The surface this nanobody covers is mostly helical and rich in aromatic side chains, with a few positively charged residues alongside. It belongs to a DUF1353 domain-containing protein from Lentisphaerota. All structures and binding effects described here are computed, and none has been measured.

The target sequence: MKIDVHKEDDRGNVYTLLEPLEYMGLTIPAGFESDGASVPRFFWQLVFPPGDSKALHAAFVHDYIYRTHPAGWTRADADKAFRELLIAGGIPARRANLAYYGVRWFGGGSWKEGKK

The starting nanobody: QVQLVEYGGGSVQAGGYLRLSCVASGSLDRFFAIGWYRQAPGKERELVASIILGVIIYYADSVKGRFTISRDNAKNTVYLQMNSLKPEDTAVYYCAALLYSDPEPLYWGQGTQVTVSS

Residues are numbered sequentially along each chain, not by an antibody scheme. Substitutions are always in the binder, and each candidate is made from the best design so far.

What does glutamine in place of Glu104 do to target engagement? Probably very little, by prediction. This CDR3 glutamate forms a salt bridge with target Arg104, whereas the neutral glutamine only grazes target Tyr100 and Arg104. Binder Phe32 also picks up target Gly102, so the bridge may be dispensable or its loss offset. The starting design stays.

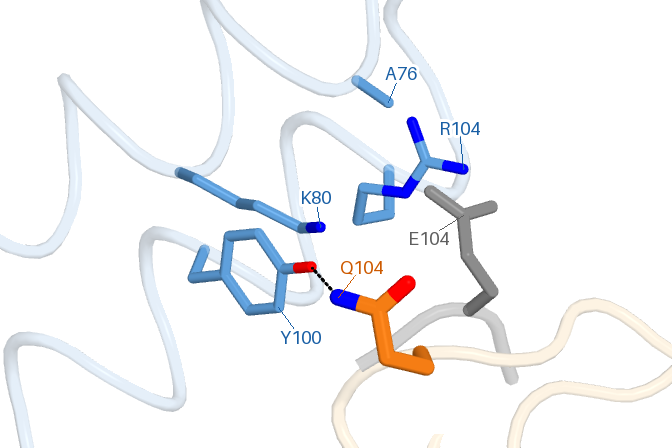
Glutamine (orange) in place of Glu104 (gray), with target Lys80, Tyr100 and Arg104 in blue. The close-ups each come from a single predicted structure, whose polar contacts are dashed; the text counts only contacts that most of the models share.

Consider phenylalanine in place of Ile56 and arginine in place of Leu106. Do they raise, lower or preserve binding? They lower predicted binding sharply. Ile56 in CDR2 rests on target Phe42 and Leu106 in CDR3 on target Trp105, but the candidate has no reliable bound position. Extra bulk or a charge may disturb those hydrophobic contacts.

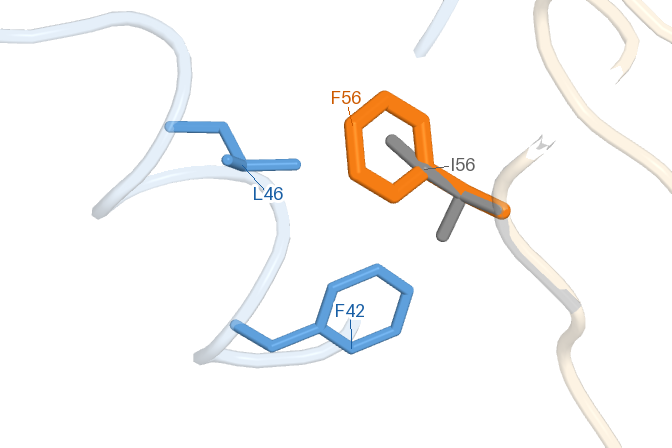
Phenylalanine in place of Ile56, laid onto the earlier pose beside target Phe42 and Leu46.

What happens to affinity with isoleucine in place of Phe32 and tyrosine in place of Leu98? Predicted affinity falls steeply, and the binder's placement becomes uncertain. Phe32 in CDR1 ordinarily meets target Phe43, Leu98 and Tyr101, while the binder's own Leu98, in CDR3, meets target Tyr101, Arg104 and Trp105. Reshaping both probably spoils the fit around their shared tyrosine.

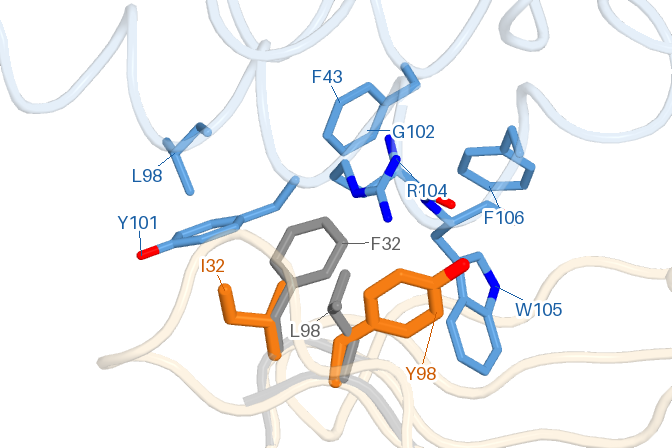
Isoleucine in place of Phe32 and tyrosine in place of Leu98, overlaid on the earlier pose with target Phe43, Tyr101 and Trp105.

Is the binder improved by proline in place of Ile57? It appears so: predicted binding improves, and this becomes the best design so far. Neither residue makes lasting contact with the target, so contacts do not explain the gain. Proline restricts the backbone and might steady CDR2 between binder Ile56 and Tyr58, which both touch target Phe42.

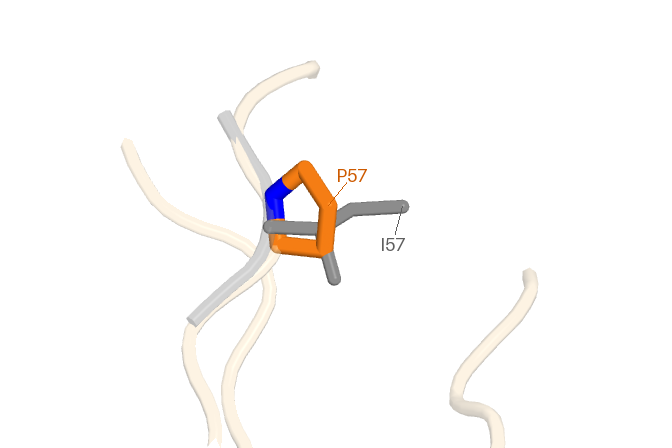
Proline in place of Ile57, with no target residue near enough to draw.

Would a candidate with tryptophan in place of Ala33 and glutamate in place of Tyr58 bind better or worse? Far worse, by prediction, with no dependable complex. Ala33 in CDR1 sits against target Trp105, and Tyr58 in CDR2 covers target Pro40, Phe42 and Phe106. A large ring may crowd the first site, and a carboxylate seems ill suited to the greasy second.

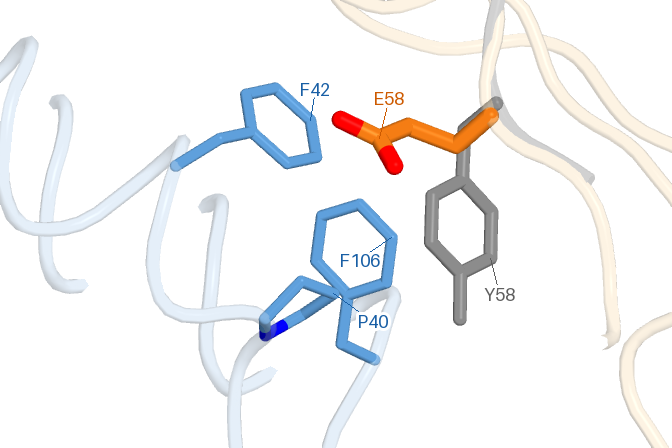
Glutamate in place of Tyr58, laid onto the earlier pose with target Pro40, Phe42 and Phe106.

What would you expect from glycine in place of Arg30 and leucine in place of Tyr100? Expect much weaker binding, with no clear bound arrangement. Arg30 in CDR1 has no stable target partner, but binder Tyr100 in CDR3 lies against target Tyr101. Losing that aromatic contact is a plausible cause, though glycine could also loosen CDR1.

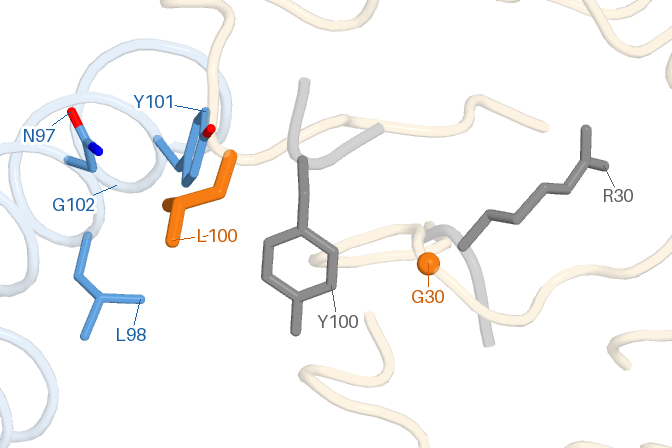
Glycine in place of Arg30 and leucine in place of Tyr100, overlaid on the earlier pose near target Leu98 and Tyr101.

How does engagement respond to glutamate in place of Arg30 and glycine in place of Pro105? It is predicted to strengthen, and both substitutions join Pro57 in the best design so far. Position 30 still has no stable partner, while Gly105 brushes target Arg104, where proline made no lasting contact. Nearby, binder Pro103 now settles against target Tyr100 and Tyr101 and forms a backbone hydrogen bond with target Arg104. Glycine's flexibility may let CDR3 lie closer, although neither substitution is tested alone.

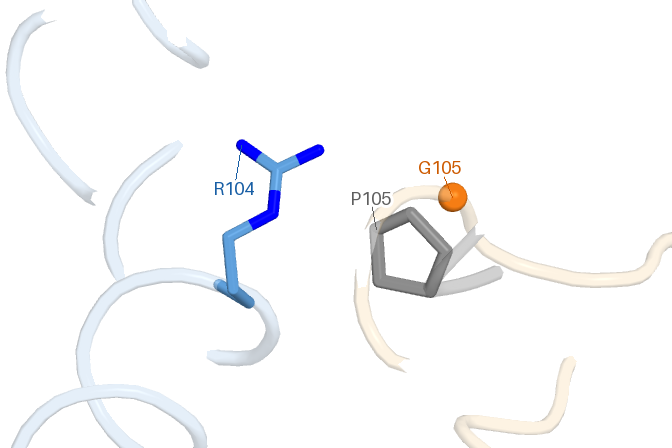
Glycine in place of Pro105, beside target Arg104.

Take phenylalanine in place of Leu106. Does it raise, lower or preserve binding? It lowers predicted binding. The ring keeps leucine's contact with target Trp105 and adds target Arg104, but binder Pro103 loses its backbone hydrogen bond to that arginine. The larger side chain may disturb the way CDR3 sits.

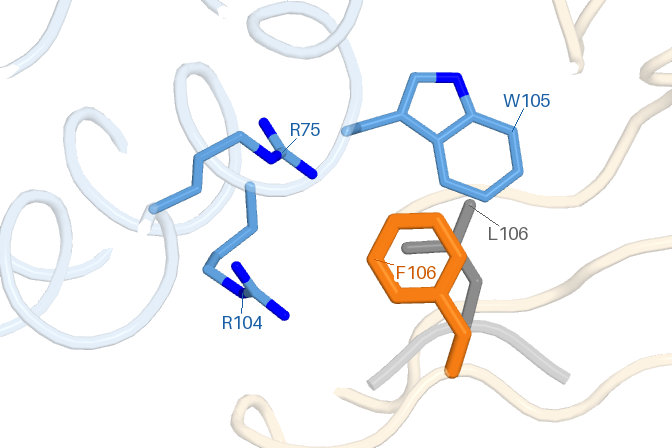
Phenylalanine in place of Leu106, with target Arg75, Arg104 and Trp105.

What happens to affinity with only isoleucine in place of Phe32? Computed affinity drops a long way. In the best design so far, Phe32 spans target Phe43, Tyr101 and Gly102, and isoleucine keeps only Tyr101. A new contact between binder Leu53 and target Leu98 does not compensate. The shorter, branched side chain apparently cannot fill the ring's space.

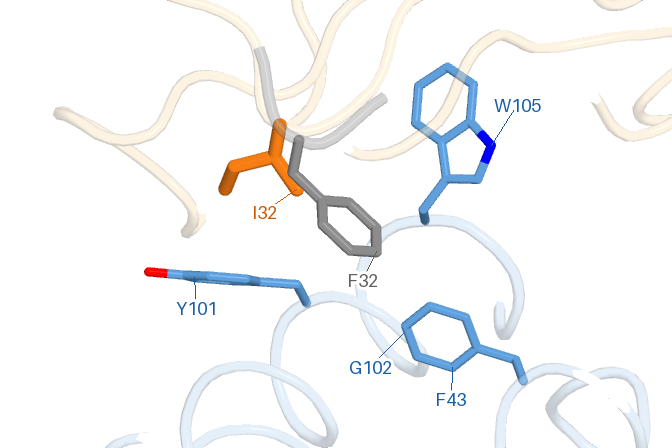
Isoleucine in place of Phe32, with target Phe43, Tyr101, Gly102 and Trp105.

Is the binder improved by methionine in place of Tyr58 and tryptophan in place of Pro103? It appears not; modelled binding is far worse. Methionine keeps tyrosine's partners. Tryptophan adds target Arg83 and Asn97 to proline's, and its backbone hydrogen bond goes to target Tyr100 instead of Arg104. Binder Ile52, meanwhile, loses a contact with target Phe43. Either substitution could be responsible, and touching more residues evidently need not mean fitting better.

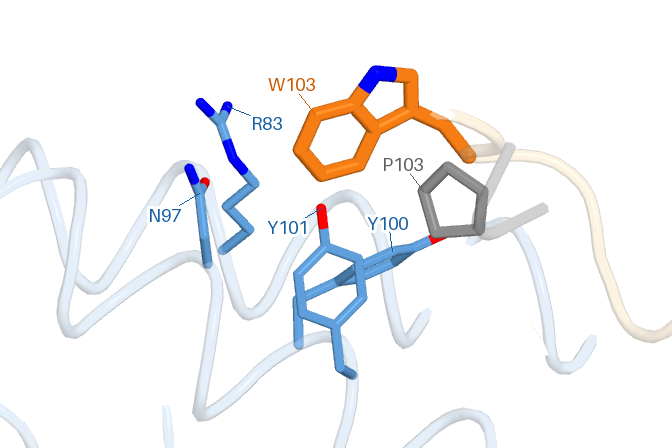
Tryptophan in place of Pro103, with target Arg83, Asn97, Tyr100 and Tyr101.

Would a candidate with leucine in place of Ile56 bind more tightly or more loosely than the best design so far? Neither; the prediction is about the same, and isoleucine stays. Leucine trades the contact with target Phe42 for a light touch on target Leu46, and binder Tyr100 loses a backbone hydrogen bond to target Tyr101. Neither interaction seems essential.

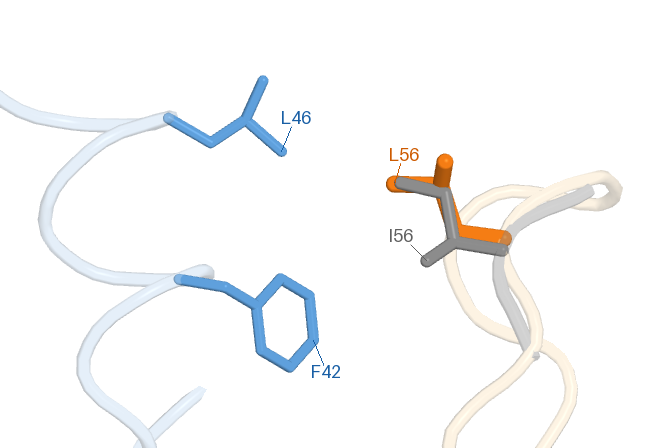
Leucine in place of Ile56, with target Phe42 and Leu46.

What would you expect from lysine in place of Phe32? Expect far weaker binding, with no trustworthy placement on the target. A flexible, charged chain is probably a poor replacement for a ring nestled among target Phe43, Tyr101 and Gly102, which offer no opposite charge.

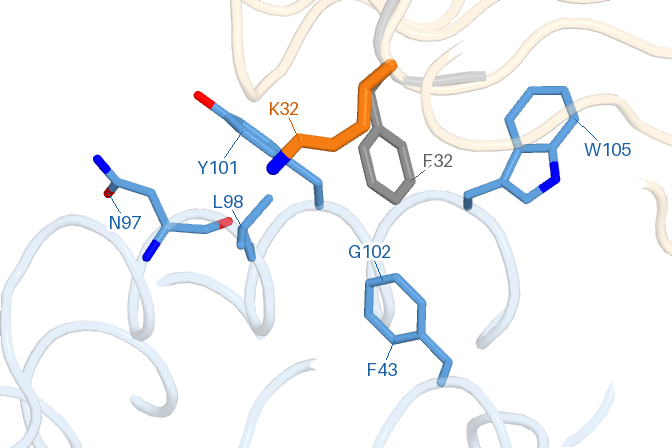
Lysine in place of Phe32, laid onto the earlier pose with target Phe43, Tyr101 and Gly102.

What does leucine in place of Tyr100, on its own, do to engagement? It greatly weakens predicted engagement. Leucine keeps the backbone hydrogen bond to target Tyr101 but loses the packing against it. Binder Pro103 and Glu104 also lose their backbone hydrogen bonds to target Arg104, and binder Ile52 parts from target Phe43. The tyrosine ring may help seat the rest of CDR3.

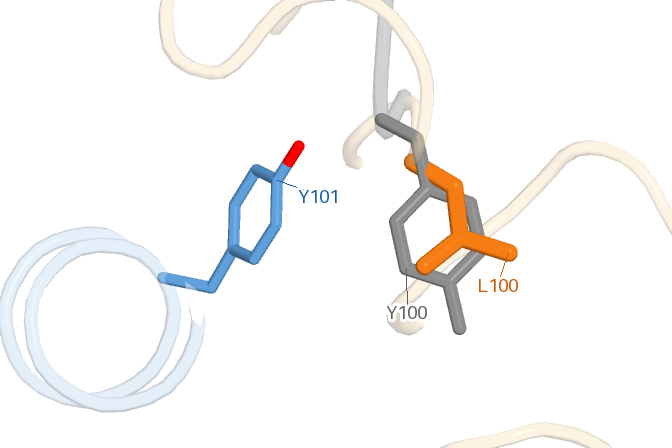
Leucine in place of binder Tyr100, beside target Tyr101.

Consider isoleucine in place of Tyr100. Does it raise, lower or preserve binding? It lowers predicted binding severely. Again the backbone bond to target Tyr101 survives, while the packing and both backbone bonds to target Arg104 go. Binder Asp102 gains a backbone hydrogen bond to target Tyr101, but that is no rescue. Hydrophobicity alone seems insufficient here.

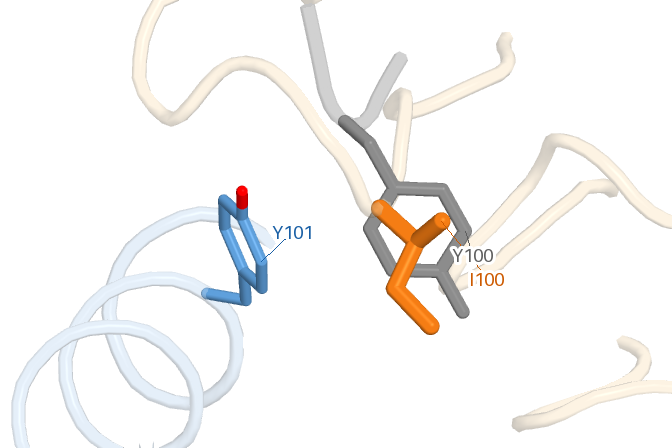
Isoleucine in place of binder Tyr100, beside target Tyr101.

What happens to affinity with proline in place of Gly35 and threonine in place of Tyr100? Predicted affinity plunges, and no convincing complex emerges. Gly35, at the end of CDR1, just skims target Trp105, and proline could distort the backbone there. Threonine also removes the ring that meets target Tyr101, so the blame cannot be divided.

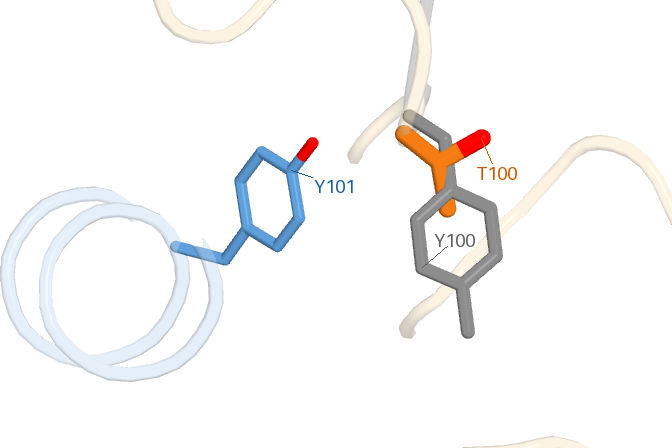
Threonine in place of binder Tyr100, overlaid on the earlier pose beside target Tyr101.

Is the binder improved by tyrosine in place of Phe32? It appears not; computed binding is much worse, although only a hydroxyl is added. The ring keeps target Tyr101 and Gly102 but exchanges target Phe43 for Leu98, and binder Ile52 loses target Phe43 too. The site may have little room for a polar tip.

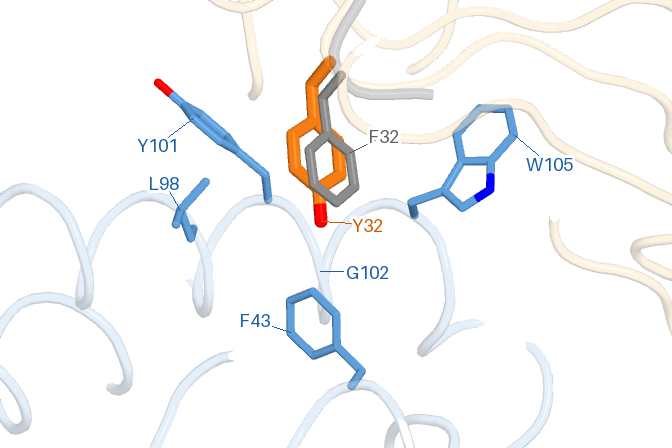
Tyrosine in place of Phe32, with target Phe43, Leu98, Tyr101 and Gly102.

Would a candidate with leucine in place of Phe31 bind better or worse? About the same, by prediction, so phenylalanine is kept. Neither side chain holds on to the target from this CDR1 position. The backbone hydrogen bond between binder Tyr100 and target Tyr101 disappears, again at no evident cost.

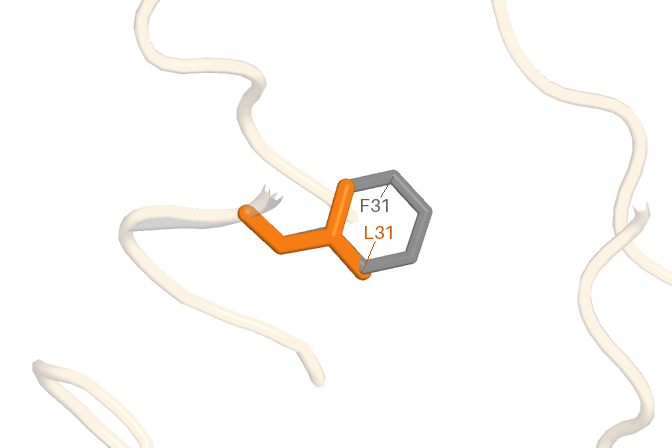
Leucine in place of Phe31, with no target residue near enough to draw.

What would you expect from tyrosine in place of Gly35 and tryptophan in place of Tyr58? Expect much weaker binding; the candidate cannot be placed with any certainty. Both add bulk, one beside target Trp105 and the other over target Pro40, Phe42 and Phe106, so crowding at either site is plausible.

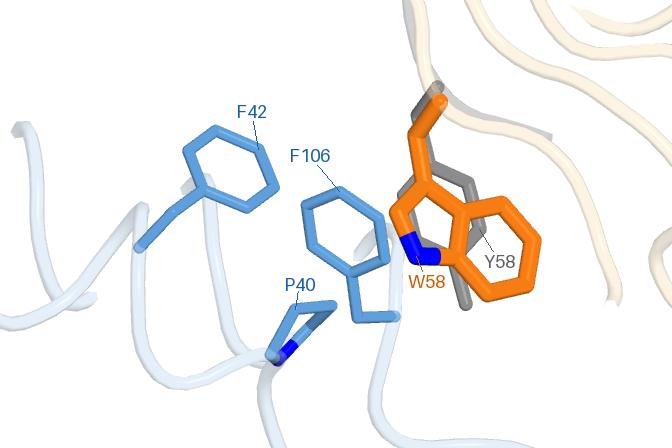
Tryptophan in place of Tyr58, laid onto the earlier pose with target Pro40, Phe42 and Phe106.

The best design overall has glutamate in place of Arg30, proline in place of Ile57 and glycine in place of Pro105. It is predicted to bind far better than the start, with a confidently modelled interface.

Its sequence: QVQLVEYGGGSVQAGGYLRLSCVASGSLDEFFAIGWYRQAPGKERELVASIILGVIPYYADSVKGRFTISRDNAKNTVYLQMNSLKPEDTAVYYCAALLYSDPEGLYWGQGTQVTVSS

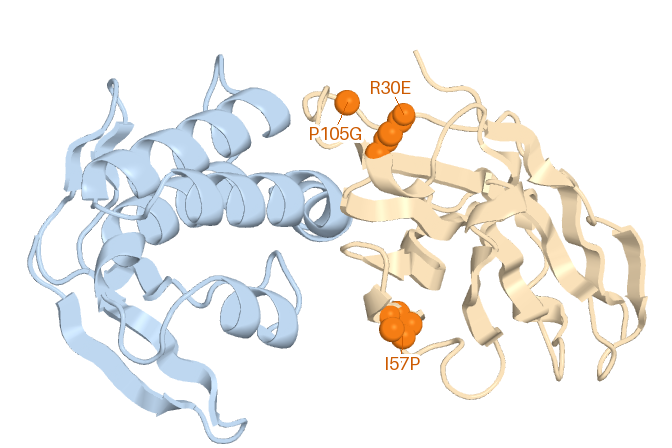
The final complex, with the target in pale blue, the binder in pale orange and the substituted side chains as orange spheres.

The predictions favor a binder that fits closely around the target's aromatic rings. Target Trp105 is surrounded by the binder's small Ala33 and Ala96, its hydrophobic Leu47, Leu98 and Leu106, and its hydrogen-bonding Tyr37 and Ser50. In CDR2, Ile52, Ile56 and Tyr58 supply hydrophobic cover for target Pro40, Phe42, Phe43 and Phe106, with leucine tolerated at 56. The clearest preferences are for phenylalanine at binder position 32 and tyrosine at 100, both against target Tyr101.

Around that core, the predictions favor proline at 57 and the pairing of Glu30 with Gly105, in a design where CDR3 makes backbone hydrogen bonds to target Arg104 and binder Glu104 forms a salt bridge with target Lys80. They argue against aliphatic replacements at 32 or 100, a charge or hydroxyl at 32, and phenylalanine at 106. More tentatively, since the evidence comes from paired substitutions, they favor keeping Ala33, Gly35 and Tyr58 and avoiding new bulk or charge against the target's aromatic surface.